Researcher: The target is a bacterial cyclic nucleotide-binding domain-containing protein.

Target sequence: MRYLSHAVLHAGQVYRQSLVAIVDGKVEVSRFDREEHSTVFVSGLVAVVADNRVTNVNIGQLDRIVKTAPLVETAILRAMRYMKGRSLFVNAGDVPRLIVLQR

Starting nanobody, numbered sequentially along the chain: QVQLVESGGGLVQAGGSLRLSCAASGYTDNINSYGWYRQAPGKERELVAGIAAGDDDTYYADSVKGRFTISRDNAKNTVYLQMNSLKPEDTAVYYCAALVVGRRPTLYWGQGTQVTVSS

The two are predicted to dock like this:
Amino acid sequence: MRYLSHAVLHAGQVYRQSLVAIVDGKVEVSRFDREEHSTVFVSGLVAVVADNRVTNVNIGQLDRIVKTAPLVETAILRAMRYMKGRSLFVNAGDVPRLIVLQR
Amino acid sequence: QVQLVESGGGLVQAGGSLRLSCAASGYTDNINSYGWYRQAPGKERELVAGIAAGDDDTYYADSVKGRFTISRDNAKNTVYLQMNSLKPEDTAVYYCAALVVGRRPTLYWGQGTQVTVSS
């Protein structure tokens, strides 16, 4: 399943209008350049986190950050800052997970 | 669980219009977005249009931009696809889908409605 999102937060980068998937345990991010099967439109941000390190508190805080931000760009900035500060981005050896952060 | 029921398909001549409806029921409060998909014979199912459940954010495939309009009526838990300027290439089974997000995103499907566009 490939998720189409206005913003994918992965590995310290923001990918705009991008497709994201986990394929064979690896994160694949690409710009959308044609319709593909198994694509799902997502409302909100898609954050790529290390599932082996993320906590329910982290997820709750990310959700609150995104829901309370006055603008989508503020939500992206604050979510990226939080993920960096809590070391939530995927590194080598981590198990990746996609989280939908809905405004 | 979310249940989706499509209606409004049929036979139409090229250049004509149809309006598809998708009625959602069940646990609809957690729906993130809706999508209309289509599958032509011998092809894979493709996303045609999407709409956010909570705002006016939408997506359209390039092949339908300017001809199709997705909309919703939250009071009725219903999503619509207005299809104008139909072409034979639009012939397919059209499916409604709803994305429910939580710890694992889940996609729920309707049973589909046939749209046939004749020359």
């Amino acid at each position: 399943m490939r998720y189409l999102s206005h913003a994918v937060l992965h590995a310290g980068q923001v990918y705009r209008q991008s497709l994201v998937a986990i394929v064979d345990g690896k994160v694949e991010v690409s710009r959308f350049d044609r319709e593909e099967h198994s694509t799902v439109f997502v409302s909100g941000l898609v954050a790529v986190v290390a599932d082996n390190r993320v906590t329910n508190v982290n997820i709750g805080q990310l959700d609150r950050i995104v829901k309370t931000a006055p603008l989508v760009e503020t939500a992206i900035l604050r979510a990226m800052r939080y993920m960096k500060g809590r070391s939530l981005f995927v590194n080598a050896g981590d198990v990746p997970r996609l989280i939908v952060l809905q405004r | 669980q979310v249940q989706l029921v499509e209606s409004g398909g049929g036979l139409v001549q090229a250049g004509g219009s149809l309006r598809l409806s998708c009625a959602a029921s069940g646990y609809t409060d957690n729906i993130n977005s809706y999508g209309w998909y289509r599958q032509a014979p011998g092809k894979e199912r493709e996303l045609v249009a999407g709409i956010a459940a909570g705002d006016d954010d939408t997506y359209y495939a390039d092949s339908v931009k300017g001809r199709f309009t997705i909309s919703r009526d939250n009071a009725k838990n219903t999503v619509y696809l207005q299809m104008n300027s139909l072409k034979p290439e639009d012939t397919a089974v059209y499916y409604c889908a709803a994305l429910v997000v939580g710890r694992r995103p889940t996609l729920y499907w309707g049973q589909g409605t046939q749209v046939t566009v004749s020359s």

Modeller: All the structures and outcomes here are computed predictions about the interface, and none is measured.

Researcher: Does I31K+L99D do anything to binding at all?

Modeller: Yes, it sharply weakens predicted binding, and no reliable pose emerges. Binder I31 only grazes target Q102, while L99 in CDR3 rests against target V40 and V42. A charge beside those valines is probably costly, but the two edits can't be judged separately.

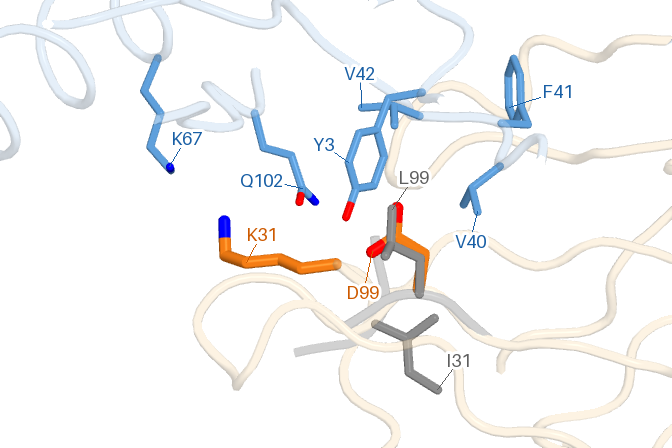
I31K+L99D overlaid on the starting pose near target V40, V42 and Q102, with old side chains gray, new ones orange and target residues blue. In every panel, a dashed line is a polar contact in that particular model; only those that persist from model to model count as bonds in the text.

Researcher: Claim: the D55L+R103D variant binds better than the running best. Agree or disagree?

Modeller: Agree, it's predicted to bind better, and both edits carry forward. Binder position 103 keeps its backbone hydrogen bond to target R97, while aspartate removes a positive charge beside that arginine. Position 55 in CDR2 barely meets the target with either residue. Relieved repulsion is plausible, though neither edit is tested alone.

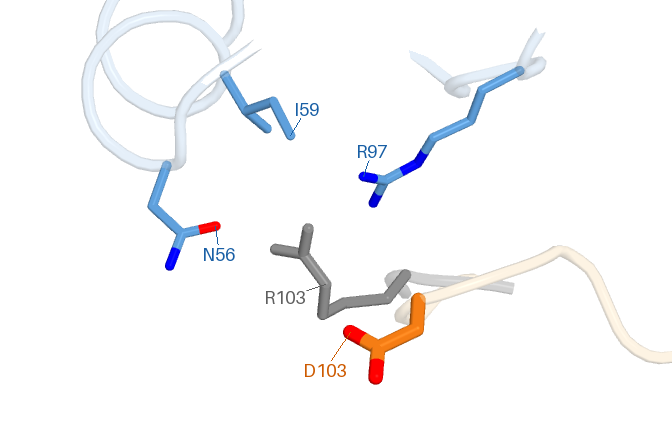
R103D with target N56, I59 and R97.

Researcher: Would ordering I51L give me a better binder than I have now?

Modeller: No, a worse one is predicted. Either side chain at this CDR2 position only brushes target F41, so the contacts don't explain the loss.

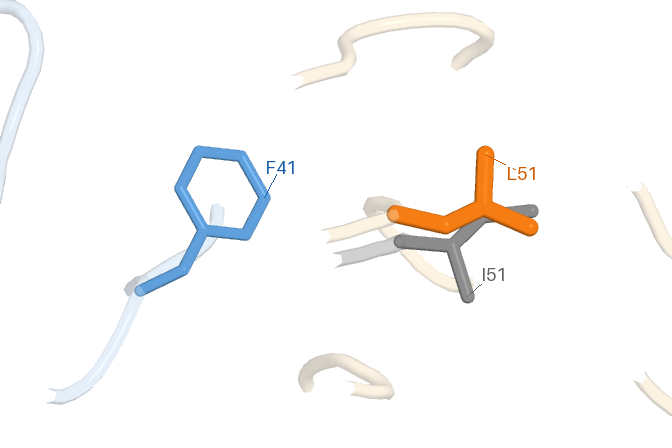
I51L with target F41.

Researcher: Can I order D57Y without worrying about losing binding?

Modeller: No, predicted binding drops. In the running best, CDR2's D57 lightly touches target H6 and F41, and tyrosine does no more despite its ring. The cause is unclear.

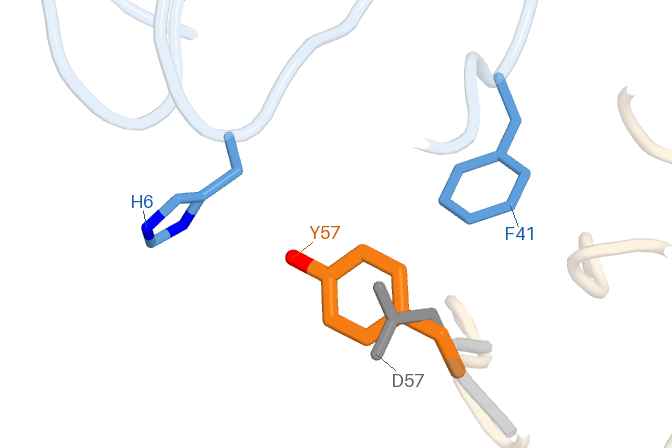
D57Y with target H6 and F41.

Researcher: Does S33M change binding?

Modeller: Yes, it's predicted to weaken it greatly, leaving no dependable pose. S33 in CDR1 lies against target F41 and hydrogen-bonds to its backbone. Methionine lacks the hydroxyl and is probably too long to sit so near the strand.

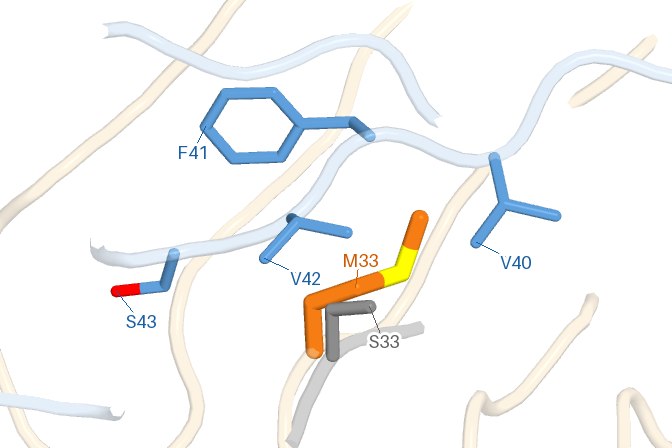
S33M with target V40, F41, V42 and S43.

Researcher: Claim: L107A improves on the running best. Agree or disagree?

Modeller: Disagree; it's expected to bind worse. CDR3's L107 packs against target V40, which alanine hardly reaches. Binder L47 also loses contact with target T39, while binder D62 gains contact with target R34. The lost hydrophobic cover is a likely cause.

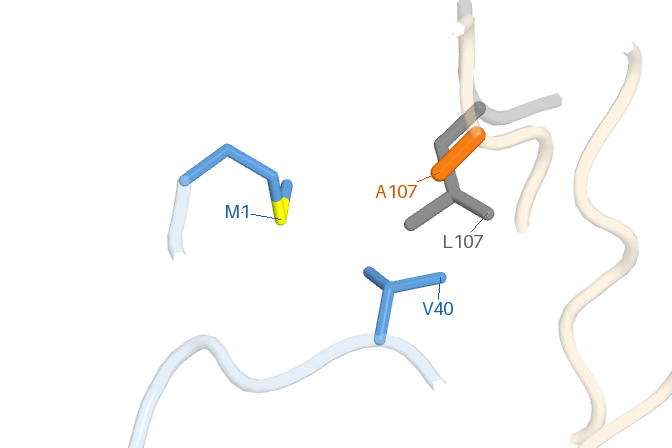
L107A with target M1 and V40.

Researcher: Would P105L give me a better binder?

Modeller: Yes, a better one is predicted, and the edit is kept. CDR3's proline contacts only target Y3, whereas leucine also reaches L98 and V100, apparently filling out a hydrophobic patch. Binder L47 and Y59 also gain hydrogen bonds to target E36, and L47 packs against it.

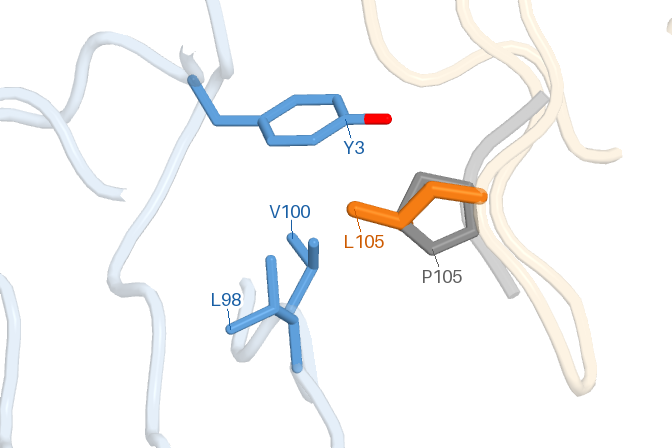
P105L with target Y3, L98 and V100.

Researcher: Can I order S33T without risking binding?

Modeller: Yes, predicted binding improves, so this joins the running best. Threonine keeps the hydrogen bond and packing at target F41 and adds contact with V42 and S43, although binder L47 stops packing against target E36. The extra methyl seems to fill space while preserving the hydroxyl's role.

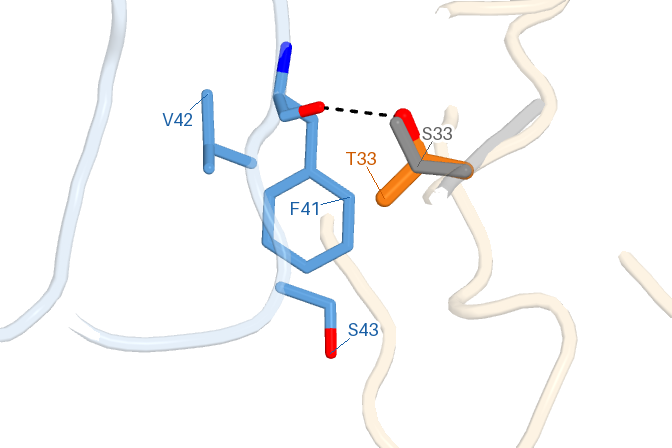
S33T with target F41, V42 and S43.

Researcher: Does A52Y have any effect on binding?

Modeller: Yes, it weakens modelled binding a great deal. In CDR2, tyrosine packs against target F41 and S43, which alanine only skims. But binder N32 loses its hydrogen bond to target Q102, and binder D57 and Y59 lose packing against target F41 and L4, respectively. The ring may push its neighbours out of place.

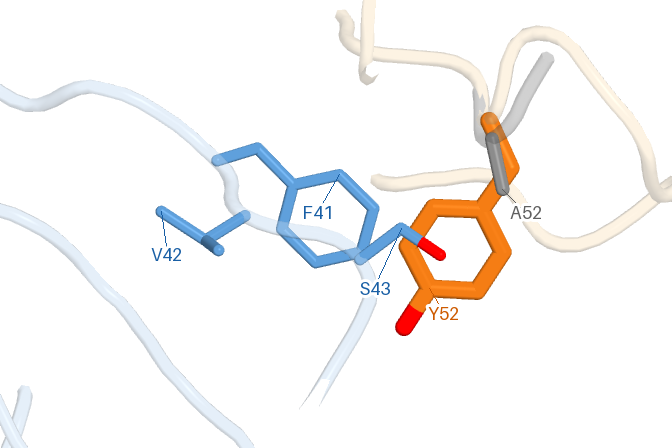
A52Y with target F41, V42 and S43.

Researcher: Claim: N32Y+G50Q beats the running best. Agree or disagree?

Modeller: Disagree; it's predicted to be far worse, with no trustworthy pose. N32 in CDR1 hydrogen-bonds to target Q102 and the backbone of S43, while CDR2's G50 just grazes target F41. Both edits add bulk, and either could be responsible.

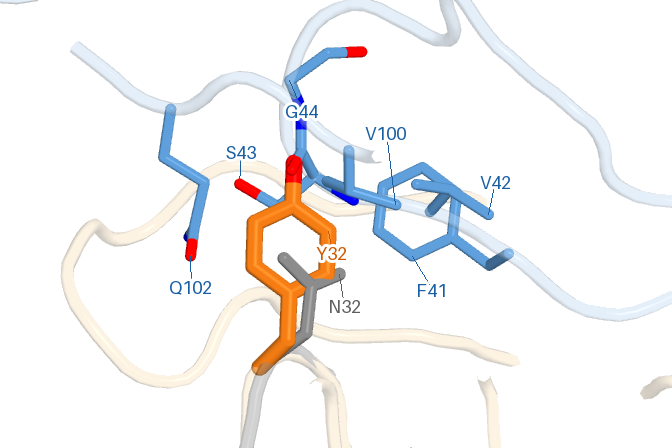
N32Y overlaid on the running best's pose near target S43, V100 and Q102.

Researcher: Would ordering R104Y+L107R get me a better binder?

Modeller: No, the prediction is much worse and the pose uncertain. CDR3's R104 forms a salt bridge with target D51 and packs against target R97 despite their like charges. Tyrosine can't make that bridge, and arginine at 107 would put a charge by target V40. Their separate costs are unknown.

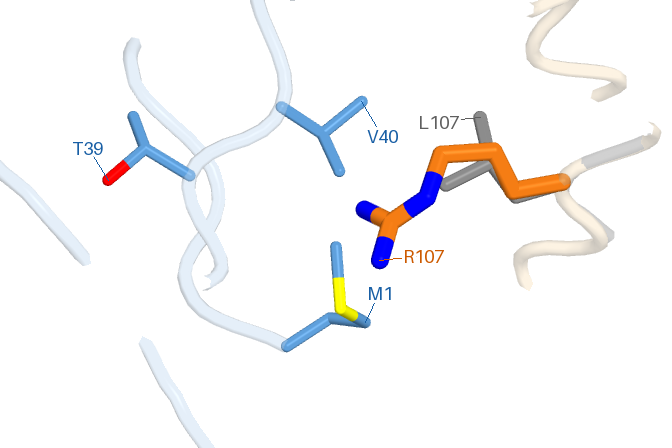
L107R overlaid on the running best's pose near target M1, T39 and V40.

Researcher: Can I order T58R without losing binding?

Modeller: Yes, predicted binding holds about steady, though the edit isn't carried forward. Both residues at this CDR2 position scarcely touch target F41, which may explain the tolerance. Binder D57 loses its packing against F41 with little apparent cost.

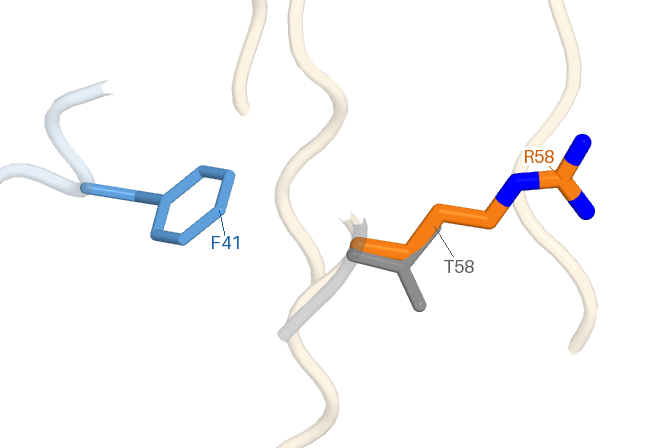
T58R with target F41.

Researcher: Does T33L do anything to binding?

Modeller: Yes, predicted binding falls steeply, with no credible pose. Leucine can't make threonine's hydrogen bond to the target F41 backbone and, like methionine, probably needs more room than F41, V42 and S43 leave.

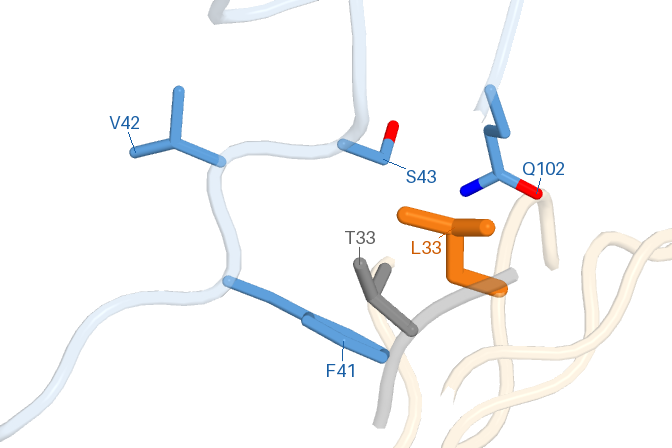
T33L with target F41, V42, S43 and Q102.

Researcher: Claim: N32P is a better binder than the running best. Agree or disagree?

Modeller: Disagree; it's predicted to bind far worse and has no settled pose. Proline lacks the amide that links asparagine to target S43 and Q102, and its ring may also distort CDR1.

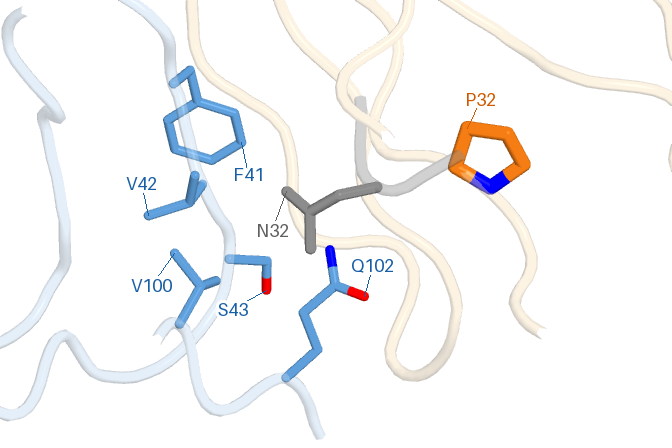
N32P with target F41, V42, S43, V100 and Q102.

Researcher: Would ordering T33E improve on what I have?

Modeller: No, it's predicted to be much worse, again without a reliable pose. Glutamate is polar, but it would bring a longer, charged side chain against target F41 and V42. The site seems to need a short one with a hydroxyl.

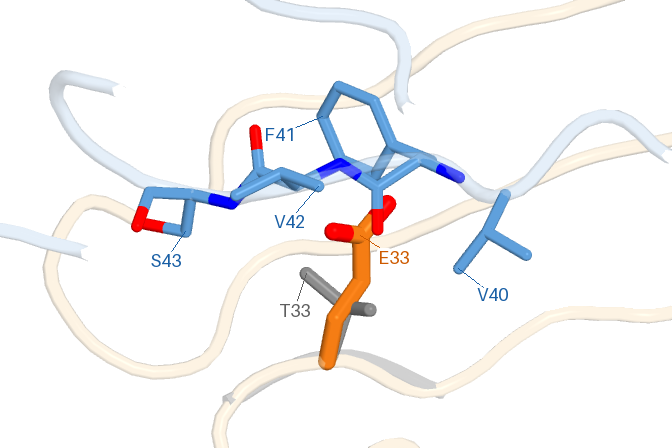
T33E overlaid on the running best's pose near target V40, F41, V42 and S43.

Researcher: Can I order L105V and expect to keep binding?

Modeller: No, computed binding drops heavily. Valine keeps target Y3 but loses L98 and V100, suggesting that reach matters as well as hydrophobicity. Binder D103 loses its backbone bond to target R97, and binder L47 and D57 lose packing. Binder R45 gains a backbone bond to target H37, but binder E46 presses against the like-charged target E35.

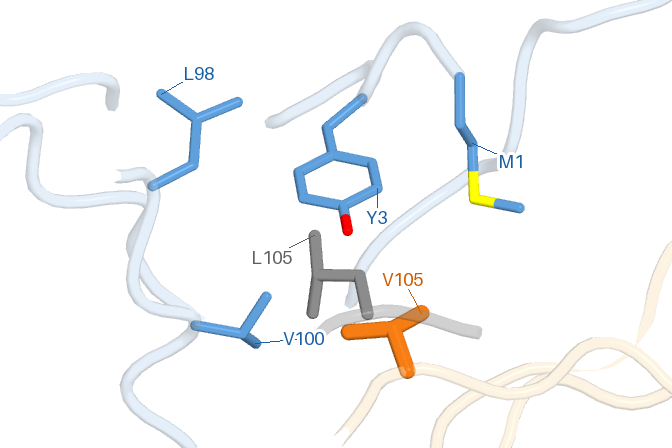
L105V with target M1, Y3, L98 and V100.

Researcher: Does N32S affect binding at all?

Modeller: Yes, it greatly weakens predicted binding. Serine keeps the hydrogen bond to target Q102 but loses both the bond and the packing at S43. Binder D57 takes up contact with S43, while binder L99 slips off target V42. Serine is probably too short to bridge both partners.

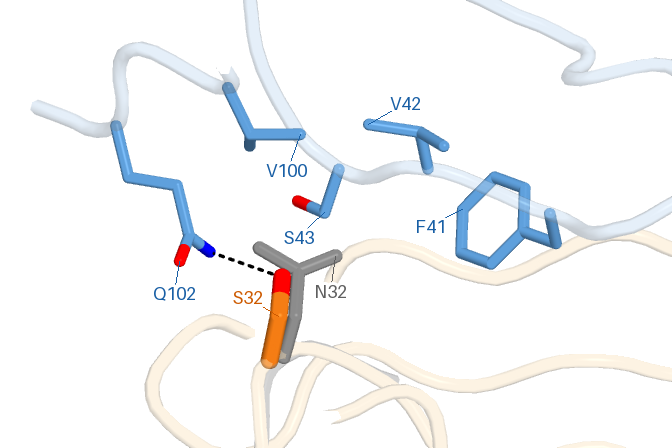
N32S with target F41, V42, S43, V100 and Q102.

Researcher: Claim: N32L outperforms the running best. Agree or disagree?

Modeller: Disagree; it's expected to bind far worse. Leucine packs against target V100 and Q102 but makes neither of asparagine's hydrogen bonds. Binder T33 loses target V42 and S43, and binder L47 loses target T39. New contacts from binder D57 to target S43 and binder L99 to target Y3 don't appear to compensate. Similar size seems insufficient without the amide.

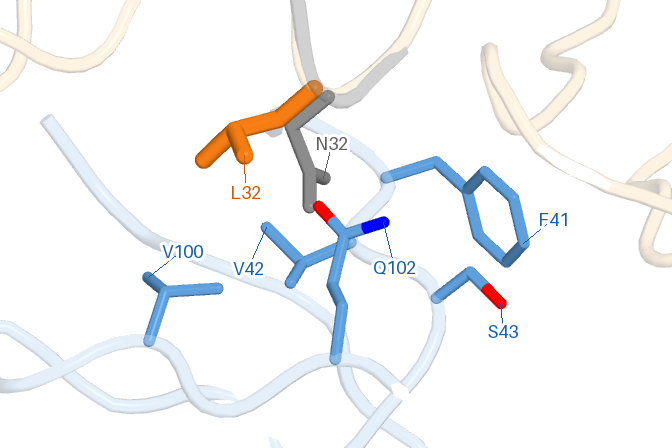
N32L with target F41, V42, S43, V100 and Q102.

Researcher: Which design is best overall?

Modeller: The one carrying S33T+D55L+R103D+P105L. It's predicted to bind far better than the start, with a confidently modelled interface.

Its sequence is: QVQLVESGGGLVQAGGSLRLSCAASGYTDNINTYGWYRQAPGKERELVAGIAAGLDDTYYADSVKGRFTISRDNAKNTVYLQMNSLKPEDTAVYYCAALVVGDRLTLYWGQGTQVTVSS

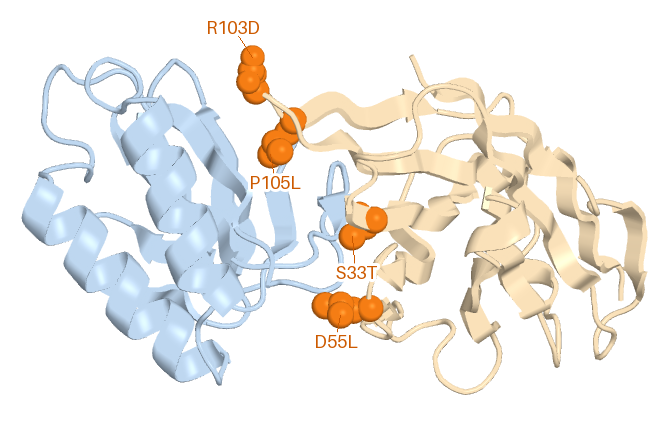
The whole final complex, with the target pale blue, the binder pale orange and side chains that differ from the start as orange spheres.

Researcher: What does this target want from a binder?

Modeller: The predictions favor precise hydrogen bonding along target T39 to S43, flanked by hydrophobic packing. In CDR1, that means asparagine at 32 to bridge target S43 and Q102, and a small hydroxyl residue at 33, preferably threonine, for the F41 backbone. Binder Y37 bonds to the target T39 backbone, D57 to target H6, and Y59 covers target L4, F32 and F41.

In CDR3, they favor leucine at 105 to span target Y3, L98 and V100, and at 107 against target V40. Keeping L99 on target V40 and V42, retaining R104 for target D51, and using aspartate at 103 beside target R97 also look sensible, though that evidence comes from paired edits.

The predictions argue against replacing N32, putting longer side chains at 33, tyrosine at 52 or 57, or leucine at 51, and shortening the leucines at 105 and 107. Charges beside the target's valines probably belong among the things to avoid too.